Target, NADPH-dependent FMN reductase from Heyndrickxia ginsengihumi: MSEVIIISGSPSATSSSEAALYYLQKQVEKEGLTTSFYSVRDVSPEDLFYARFDSKIIQEISKQIQSAKAVIIGSPVYKASYSGVLKALLDLLPEDVFQDTPVLPIMVGGSQSHLLAVDFAFKPLLSNMKGELLRGVYVLEQFIQKNNSNHPIVNEDILLRLESQVQELIKLIHAASTYVHH

Starting minibinder: MVKLTEEQIEKVEEVVERFRDQGVKELSYEDLKANFQLFADAEGLSDLLEVIDQPIELAKERLKKQR

A model of the two together, with the target as the first chain:
């Protein structure tokens, strides 16, 4: 019953991509929206490895996404793409789970050599799952201080672009609500 | 020197727009080449990047321009 669902694709408990997602969770909550945060680490390795479609946590995530007003989804860059464990989680969701839902993709990578992974790897997957994609943000890991939960993003341009994407997400949420009153 | 086709120029400009979407104003030659080779190998651009730098030089010029 949360308005914004956040999905973290990092298998690591101390993740720069997850730190960026916690920051975005706080920004969305400051705007008065409720959130739920799910990590790939919340799903048992057996459920992911053996593709258990009847996993209770997967069914919960699916229901939450389908009732949400928007989704924020993030991944580290592994091999010029999103993480394999994120793909394993997404494989267990309905093909159209993001239907009529704004989706904000976030990627964190170690170098600008993979900067286009957000546009040429991540967004095509999310669009195929019927997401209404926002531009998304690619963040260099060097601009993230994982141990500074209040100010994890240490680059002004990145901060402005993340805030701009949050504001766009909020506008899309409000536009959908406006049509309900007519 | 080998000239880029209209289709190759279009692909370079599409890629430049994706860089602009991420706030990029400048990339090193190595980073530009890597992104082209990994994600934008259309119309033989990858093969041309092996022998000429024209797509990369065009991308550098377009990135320097404001929208």
């Amino acid at each position: 019953m949360s308005e914004v669902i956040i999905i973290s694709g990092s298998p690591s408990a101390t993740s720069s991509s997850e730190a960026a997602l916690y920051y975005l969770q706080k920004q969305v909550e400051k705007e008065g929206l409720t959130t739920s945060f799910y990590s790939v680490r919340d799903v048992s390795p057996e459920d992911l490895f053996y593709a258990r479609f009847d996993s209770k946590i997967i069914q919960e995530i699916s229901k939450q996404i389908q009732s949400a007003k928007a989704v924020i989804i993030g991944s580290p860059v592994y091999k010029a793409s999103y993480s394999g464990v994120l793909k394993a989680l997404l494989d267990l969701l309905p093909e159209d789970v993001f239907q009529d839902t704004p989706v904000l993709p976030i990627m964190v990578g170690g170098s600008q050599s993979h900067l286009l992974a957000v546009d040429f790897a991540f967004k095509p997957l999310l669009s195929n799952m019927k997401g209404e994609l926002l531009r998304g943000v690619y963040v260099l890991e060097q601009f993230i201080q994982k141990n500074n939960s209040n100010h994890p993003i240490v680059n002004e341009d990145i901060l402005l672009r993340l805030e701009s994407q949050v504001q766009e997400l909020i506008k899309l949420i409000h536009a959908a609500s406006t049509y309900v009153h007519h | 020197m080998v000239k880029l086709t209209e289709e190759q120029i279009e692909k370079v400009e599409e890629v430049v727009e994706r860089f602009r979407d991420q706030g990029v104003k400048e990339l090193s030659y190595e980073d530009l080449k890597a992104n082209f080779q990994l994600f934008a190998d259309a119309e033989g651009l990858s093969d041309l990047l092996e022998v000429i730098d024209q797509p990369i030089e065009l991308a550098k010029e377009r990135l320097k321009k404001q929208r």

Every structure and outcome here comes from a computational prediction, and none was measured in an assay.

## Design 1: G23D

The G23D mutation lowered predicted affinity. Gly23, in the loop after the binder's first helix, had only grazed the target's Asp157 and Arg161. The new aspartate lay against Arg161 and formed a salt bridge with it, which looks like a gain. Elsewhere, the binder's Gln22 lost its packing against the target's Tyr138, and its Phe39 lost contact with Ala80 and His114.

Glycine can adopt backbone angles that are costly for other residues, so strain in the loop may have outweighed the charge pair. The starting design remained the best design so far.

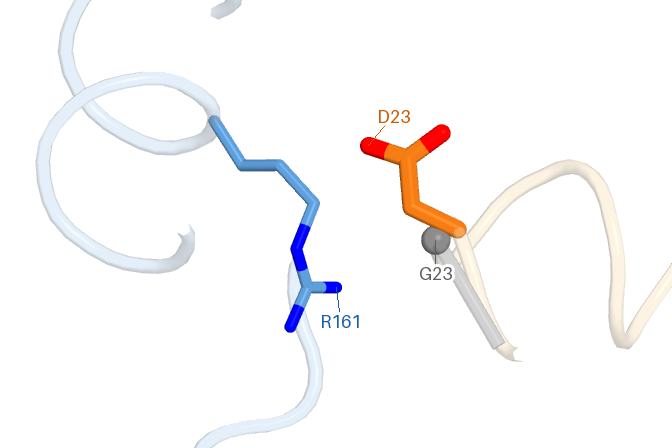
G23D beside the target's Arg161, with the old side chain in gray, the new one in orange and target residues in blue. Only one of the repeated predictions is pictured each time, with dashes for its possible hydrogen bonds; a bond that most other predictions lack is treated as absent in the text.

## Design 2: S28P

With S28P, predicted binding was unchanged. Neither serine nor proline at this binder loop position made steady contact with the target, which probably explains the tolerance. The Gln22 and Phe39 contacts that disappeared in design 1 disappeared here too, so their loss alone is a poor explanation for that earlier drop. The mutation was not kept.

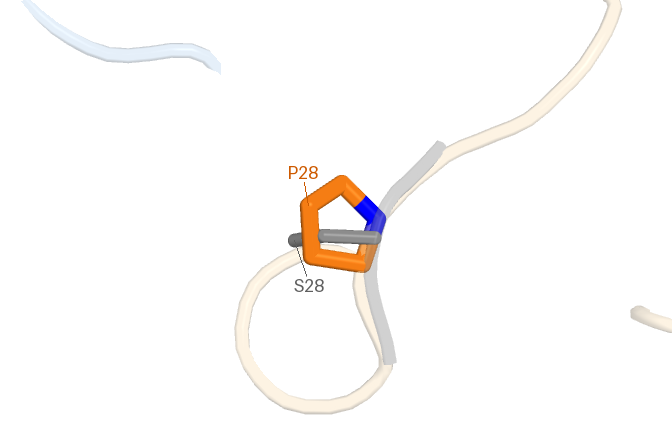
S28P, with no target residue near enough to be drawn.

## Design 3: F19Y+Q22D

Computed binding went down sharply with F19Y+Q22D. Both positions lie on the binder's first helix. Phe19 had rested against the target's Leu115 and Leu116. Gln22 had touched Leu115, Val137 and Tyr138, while hydrogen bonding to Arg161 and to the backbone of Gly136 and Tyr138.

The mutant could not be placed on the target with confidence, so its contacts are unknown. Tyrosine brings a polar hydroxyl to a greasy patch, and aspartate is shorter than glutamine and lacks its hydrogen-bond-donating amide. Either could have hurt, and the pair was discarded.

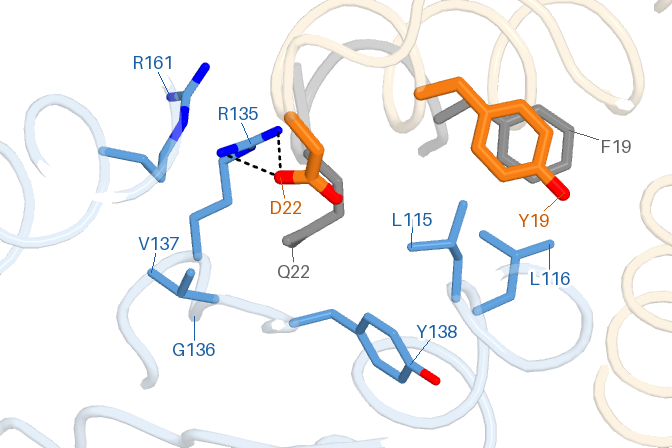
F19Y+Q22D with the target's Leu115, Leu116, Arg135 through Tyr138, and Arg161.

## Design 4: G23D+D31L

The combination G23D+D31L underperformed the starting design in silico by a wide margin. Asp31, on the binder's second helix, had sat against the target's Gln112 and hydrogen bonded to Ser113. Leucine's side chain cannot make such a bond.

Again, no reliable bound arrangement emerged. G23D had cost less on its own, which suggests that putting a hydrophobic residue against this polar target loop added to the damage. Neither mutation was carried forward.

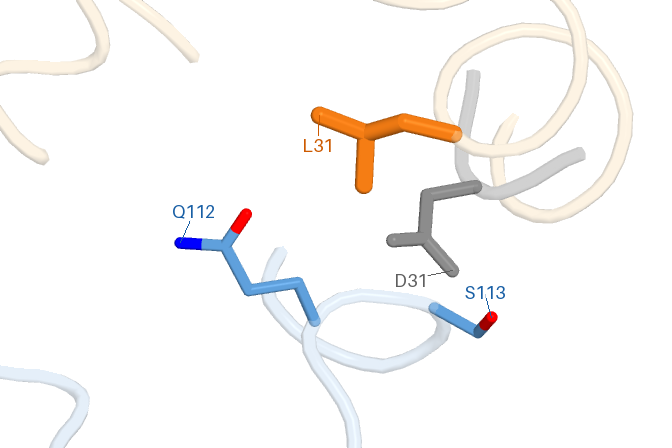
The D31L mutation next to the target's Gln112 and Ser113.

## Design 5: V15Q

V15Q left predicted affinity about where it was. Val15, on the binder's first helix, had just brushed the target's Leu116, whereas the longer glutamine reached Phe120. Nearby, the binder's Arg18 gained a salt bridge with the target's Asp119, and Gln22 slipped off Leu115. These shifts brought no net benefit, suggesting a position with some freedom, and valine stayed.

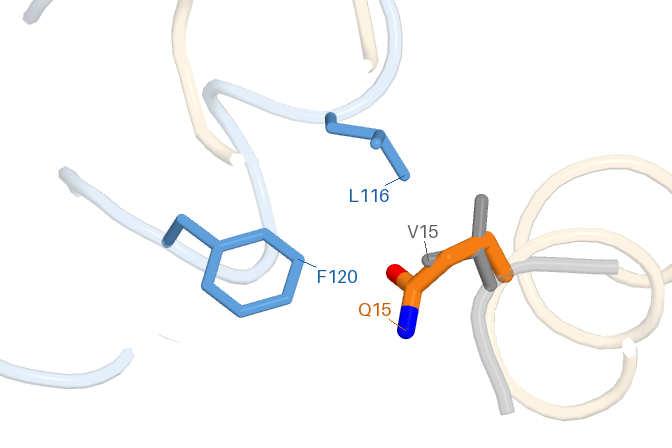
V15Q alongside the target's Leu116 and Phe120.

## Design 6: F19Y

Predicted binding was reduced by F19Y alone. The binder's Phe19 had lain against the target's Leu115 and Leu116, and with tyrosine there the complex could not be modelled confidently. A plausible reason is that the hydroxyl would have to give up water beside leucine side chains that offer no hydrogen bond in return.

The drop was smaller than in design 3, implying that Q22D had done additional harm there. The starting design was still the best design so far.

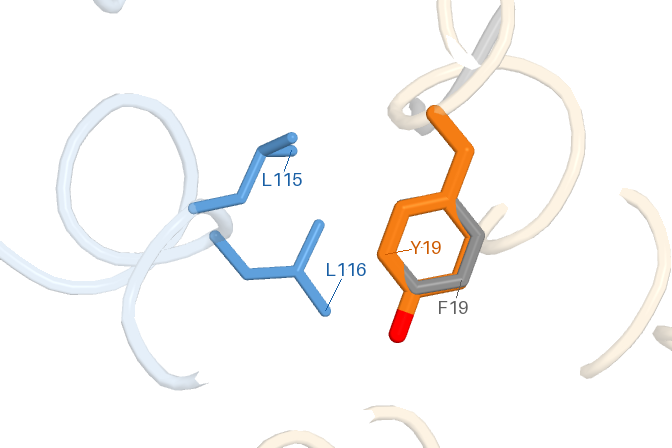
F19Y with the target's Leu115 and Leu116.

## Design 7: A34G

Predicted affinity rose with A34G. Ala34, on the binder's second helix, had pressed against the target's Ser113, while glycine only skimmed Ser113 and His114. Other binder residues picked up contacts: Asp31 with Ser113, Leu27 with Leu115 and Arg18 with Leu116. The binder's Asp21 also no longer sat close to the like charge of the target's Asp119, although Phe39 lost Ala80 and His114.

Glycine usually destabilizes a helix, but removing the methyl group may have let this one settle more snugly against the target loop. This became the best design so far, and subsequent designs carried Gly34.

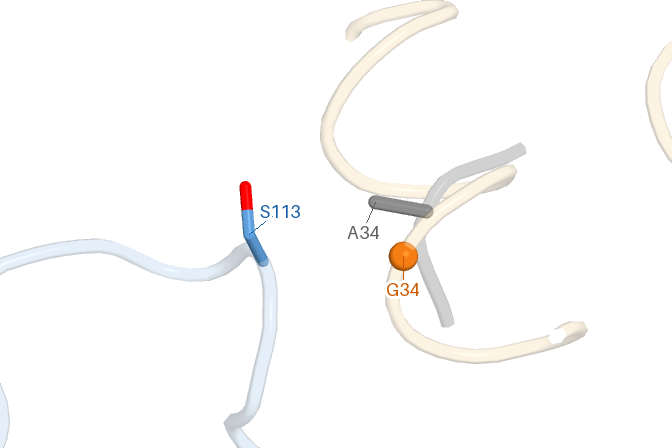
A34G next to the target's Ser113.

## Design 8: R18H+E43Q

Adding R18H+E43Q improved predicted binding over the A34G design. On the binder's first helix, Arg18 had contacted the target's Leu116 and Asp119. Histidine kept those contacts, added Phe120 and formed a hydrogen bond to Asp119. On the second helix, Glu43 had scarcely reached Phe120, but glutamine packed against it. The binder's Val15 also gained Leu116, while Val24 lost Leu115.

Histidine offers a flat ring for the hydrophobic residues and a polar nitrogen for the aspartate. Neutral glutamine may likewise sit more comfortably than glutamate beside an aromatic ring. Neither mutation was tried alone, so the credit cannot be divided. Both were kept in the new best design so far.

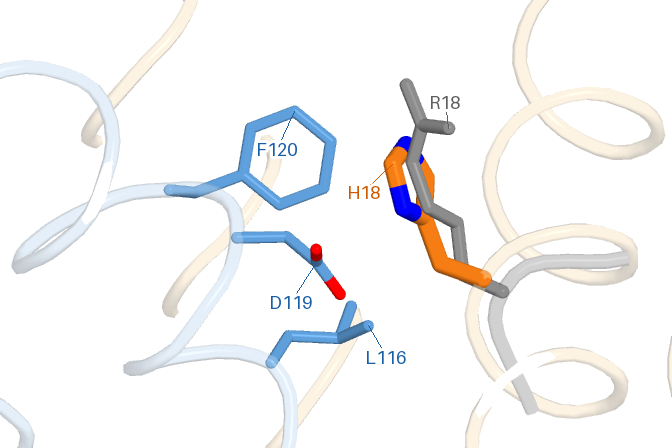
The R18H mutation among the target's Leu116, Asp119 and Phe120.

## Design 9: H18F+F19L

H18F+F19L sent computed binding down. Phenylalanine at binder position 18 touched the same target residues as histidine, Leu116, Asp119 and Phe120, but could not hydrogen bond to Asp119. Leucine at position 19 still met Leu115 and Leu116, though with a smaller side chain. Around them, the binder's Val15, Gln22 and Gln43 lost packing contacts, while Ala42 gained Phe120.

The missing hydrogen bond, a looser fit at position 19, or both could account for the result. Design 8 remained the best design so far.

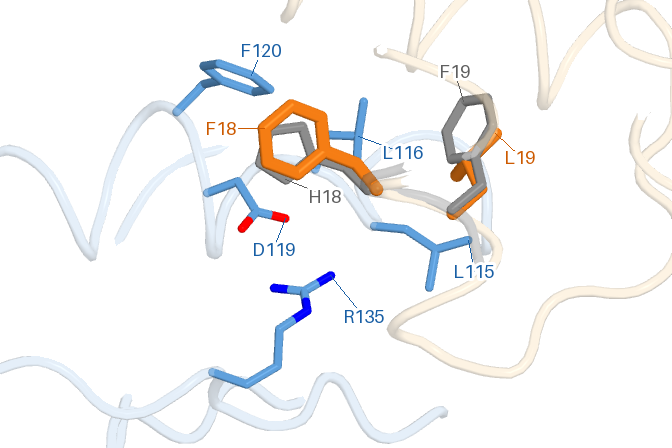
H18F+F19L with the target's Leu115, Leu116, Asp119, Phe120 and Arg135.

## Design 10: E14R

Predicted affinity fell steeply with E14R. Glu14, on the binder's first helix, had made only glancing contact with the target's Phe120, and arginine made no steady contact at all. The changes appeared elsewhere: the binder's Leu38 lost Leu116 and Ala117, Val15 lost Leu116, and Asp21 was again near the target's Asp119.

The charge reversal may have shifted how the helices sat, but the contacts at position 14 do not explain so large a drop. Glutamate was retained.

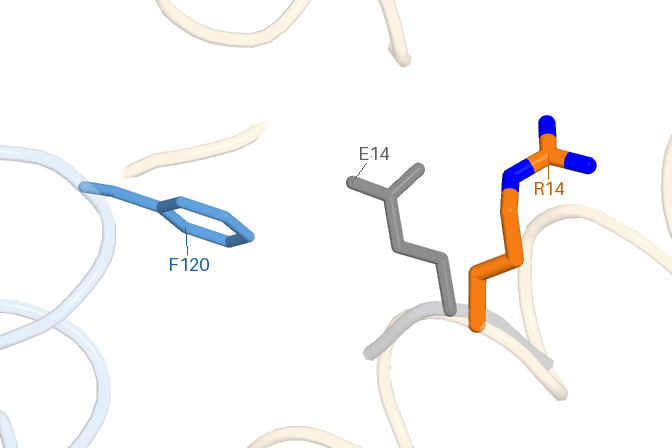
E14R near the target's Phe120.

## Design 11: D31N

D31N greatly reduced predicted binding. The binder's Asp31 had been hydrogen bonding to both the backbone and the side chain of the target's Ser113. Asparagine still lay against Gln112 and Ser113 and kept the backbone bond, but the bond to the side chain was gone.

The two residues are almost the same size, so the likely cause is chemical: a charged carboxylate is a stronger hydrogen bond acceptor than a neutral amide. Asp31 stayed in place.

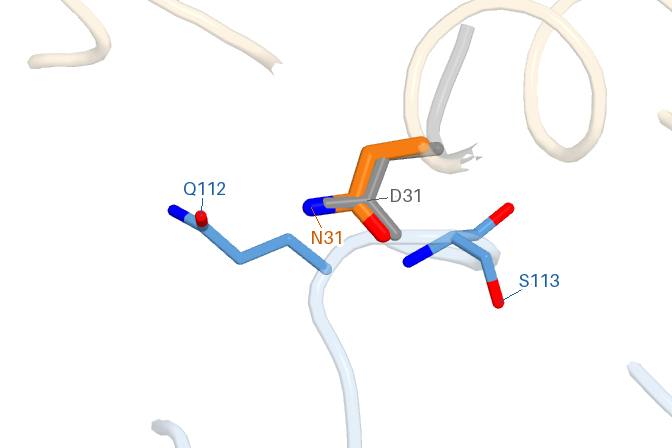
D31N against the target's Gln112 and Ser113.

## Design 12: Q22G

With Q22G, computed binding dropped a long way. The binder's Gln22 had reached across to the target's Val137, touched Leu115, and hydrogen bonded to Arg161 and the backbone of Gly136 and Tyr138. Glycine preserved only the bond from its own backbone to Arg161.

New contacts from the binder's Val24, Asn35 and Ala42 did not compensate. Together with design 3, this suggests that glutamine's reach and amide group anchor the end of the first helix at the edge of a target strand. The mutation was dropped.

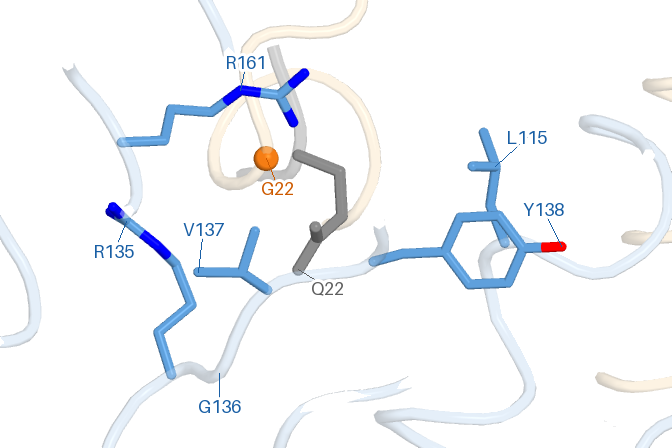
Q22G with the target's Leu115, Arg135 through Tyr138, and Arg161.

## Design 13: L38F

In silico, L38F badly underperformed the best design so far. Leu38, on the binder's second helix, had nestled among the target's Ala80, His114, Leu116 and Ala117. Phenylalanine held on to Ala80 and His114 but lost Leu116 and Ala117, and the binder's neighboring Phe39 picked up Leu116.

Both side chains are hydrophobic, so shape is the more likely problem. The broad, rigid ring may not fit this recess, and it was not kept.

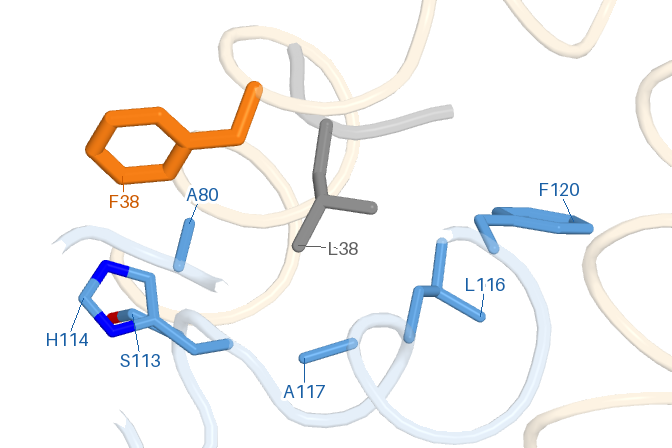
L38F among the target's Ala80, Ser113, His114, Leu116, Ala117 and Phe120.

## Design 14: D21E+N35M

Predicted affinity was far lower with D21E+N35M. On the binder's first helix, Asp21 had formed a salt bridge with the target's Arg135. Glutamate still touched Arg135, but lost the bridge and came close to the negatively charged Asp119.

On the second helix, Asn35 had hydrogen bonded to the target's backbone at Gln112, Ser113, Leu115 and Leu116. Methionine merely leaned on Ser113 and Leu116, and the side chain of the binder's Asp31 also lost its bonds to Ser113. The loss of this polar network is a plausible cause, though it cannot be separated from the effect of D21E. Both mutations were set aside.

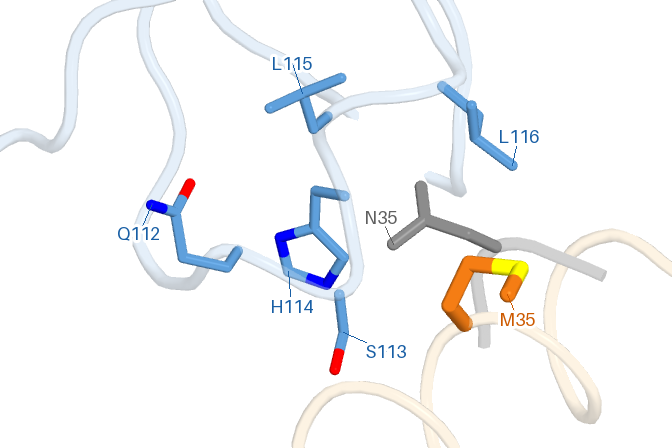
The N35M mutation along the target's Gln112 through Leu116.

## Design 15: D31Y

D31Y produced a large fall in computed binding. Tyrosine at binder position 31 still lay against the target's Gln112 and Ser113, but made none of aspartate's hydrogen bonds to Ser113. The binder's Val15 and Gln43 also lost their contacts with Leu116 and Phe120, respectively.

Read alongside the asparagine and leucine designs, this suggests that covering the loop is not enough, and that the site favors a small, charged acceptor. Design 8 was still the best design so far.

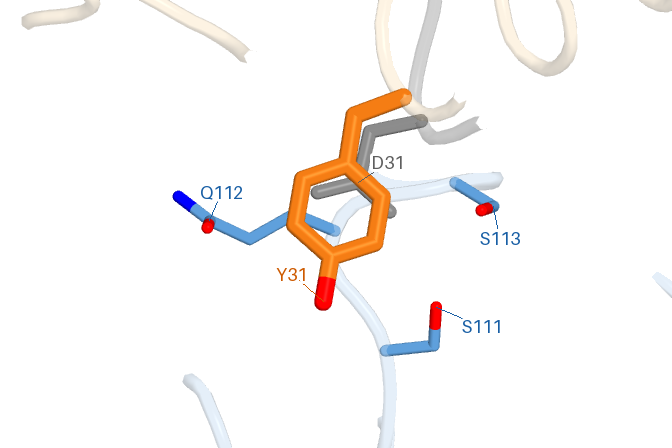
D31Y beside the target's Ser111, Gln112 and Ser113.

## Design 16: L38I

Predicted binding was improved by L38I. Isoleucine at binder position 38 kept contact with the target's Ala80, His114 and Leu116, and gave up Ala117. The binder's Asn35 gained packing against Ser113 and Leu115, and Ala42 reached Phe120, while Gln22 lost Leu115.

Phenylalanine had also lost Ala117, with the opposite outcome, but unlike isoleucine it had lost Leu116 as well. Isoleucine has leucine's volume and branches closer to the backbone, which may have let the second helix seat better. The mutation was kept.

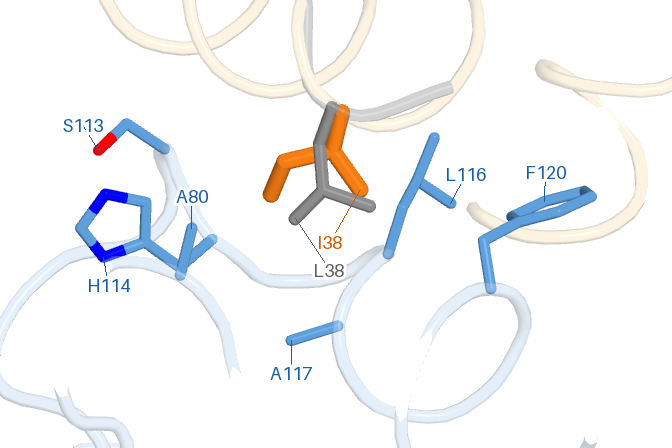
L38I among the target's Ala80, Ser113, His114, Leu116, Ala117 and Phe120.

## What this target wants from a binder

Design 16 was the best overall. It carried R18H+A34G+L38I+E43Q, and its predicted binding was far better than that of the starting design, with a confidently modelled interface.

Final sequence: MVKLTEEQIEKVEEVVEHFRDQGVKELSYEDLKGNFQIFADAQGLSDLLEVIDQPIELAKERLKKQR

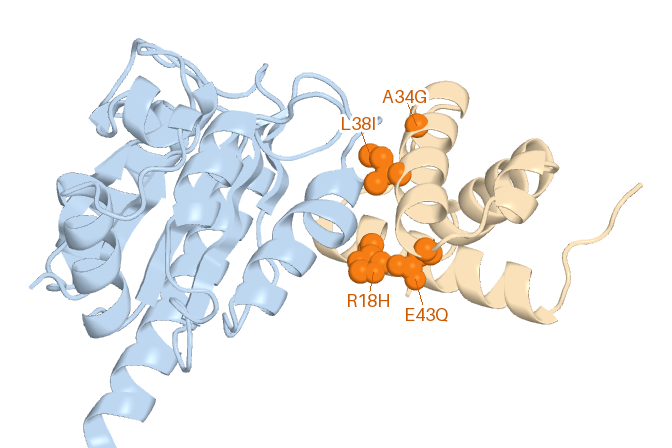
The final complex, with the target in pale blue, the binder in pale orange and the side chains that differ from the start as orange spheres.

The predictions favor a binder that covers the target's hydrophobic Leu115, Leu116 and Phe120 and surrounds them with well-matched polar groups. On the first helix, that means Phe19 against the leucines and Gln22 reaching the Gly136 and Tyr138 backbone and Arg161. His18 bridging Phe120 and Asp119, and Asp21 pairing with Arg135, also appear suitable, although each was only changed together with another position.

On the second helix, the predictions favor a small, negatively charged Asp31 at Ser113, glycine at position 34, and a compact, branched Ile38 against Ala80, His114 and Leu116. Asn35 supplies an amide for the target's backbone between Gln112 and Leu116, and Phe39, Ala42 and Gln43 gather around Phe120. Positions 15 and 28 tolerated the substitutions tried.

The predictions argue against a hydroxyl on the ring at position 19, a shortened side chain at 22, a neutral or bulky residue at 31 and an aromatic ring at 38. They also disfavor aspartate in place of Gly23, despite its salt bridge, and arginine in place of Glu14, even though that position hardly meets the target.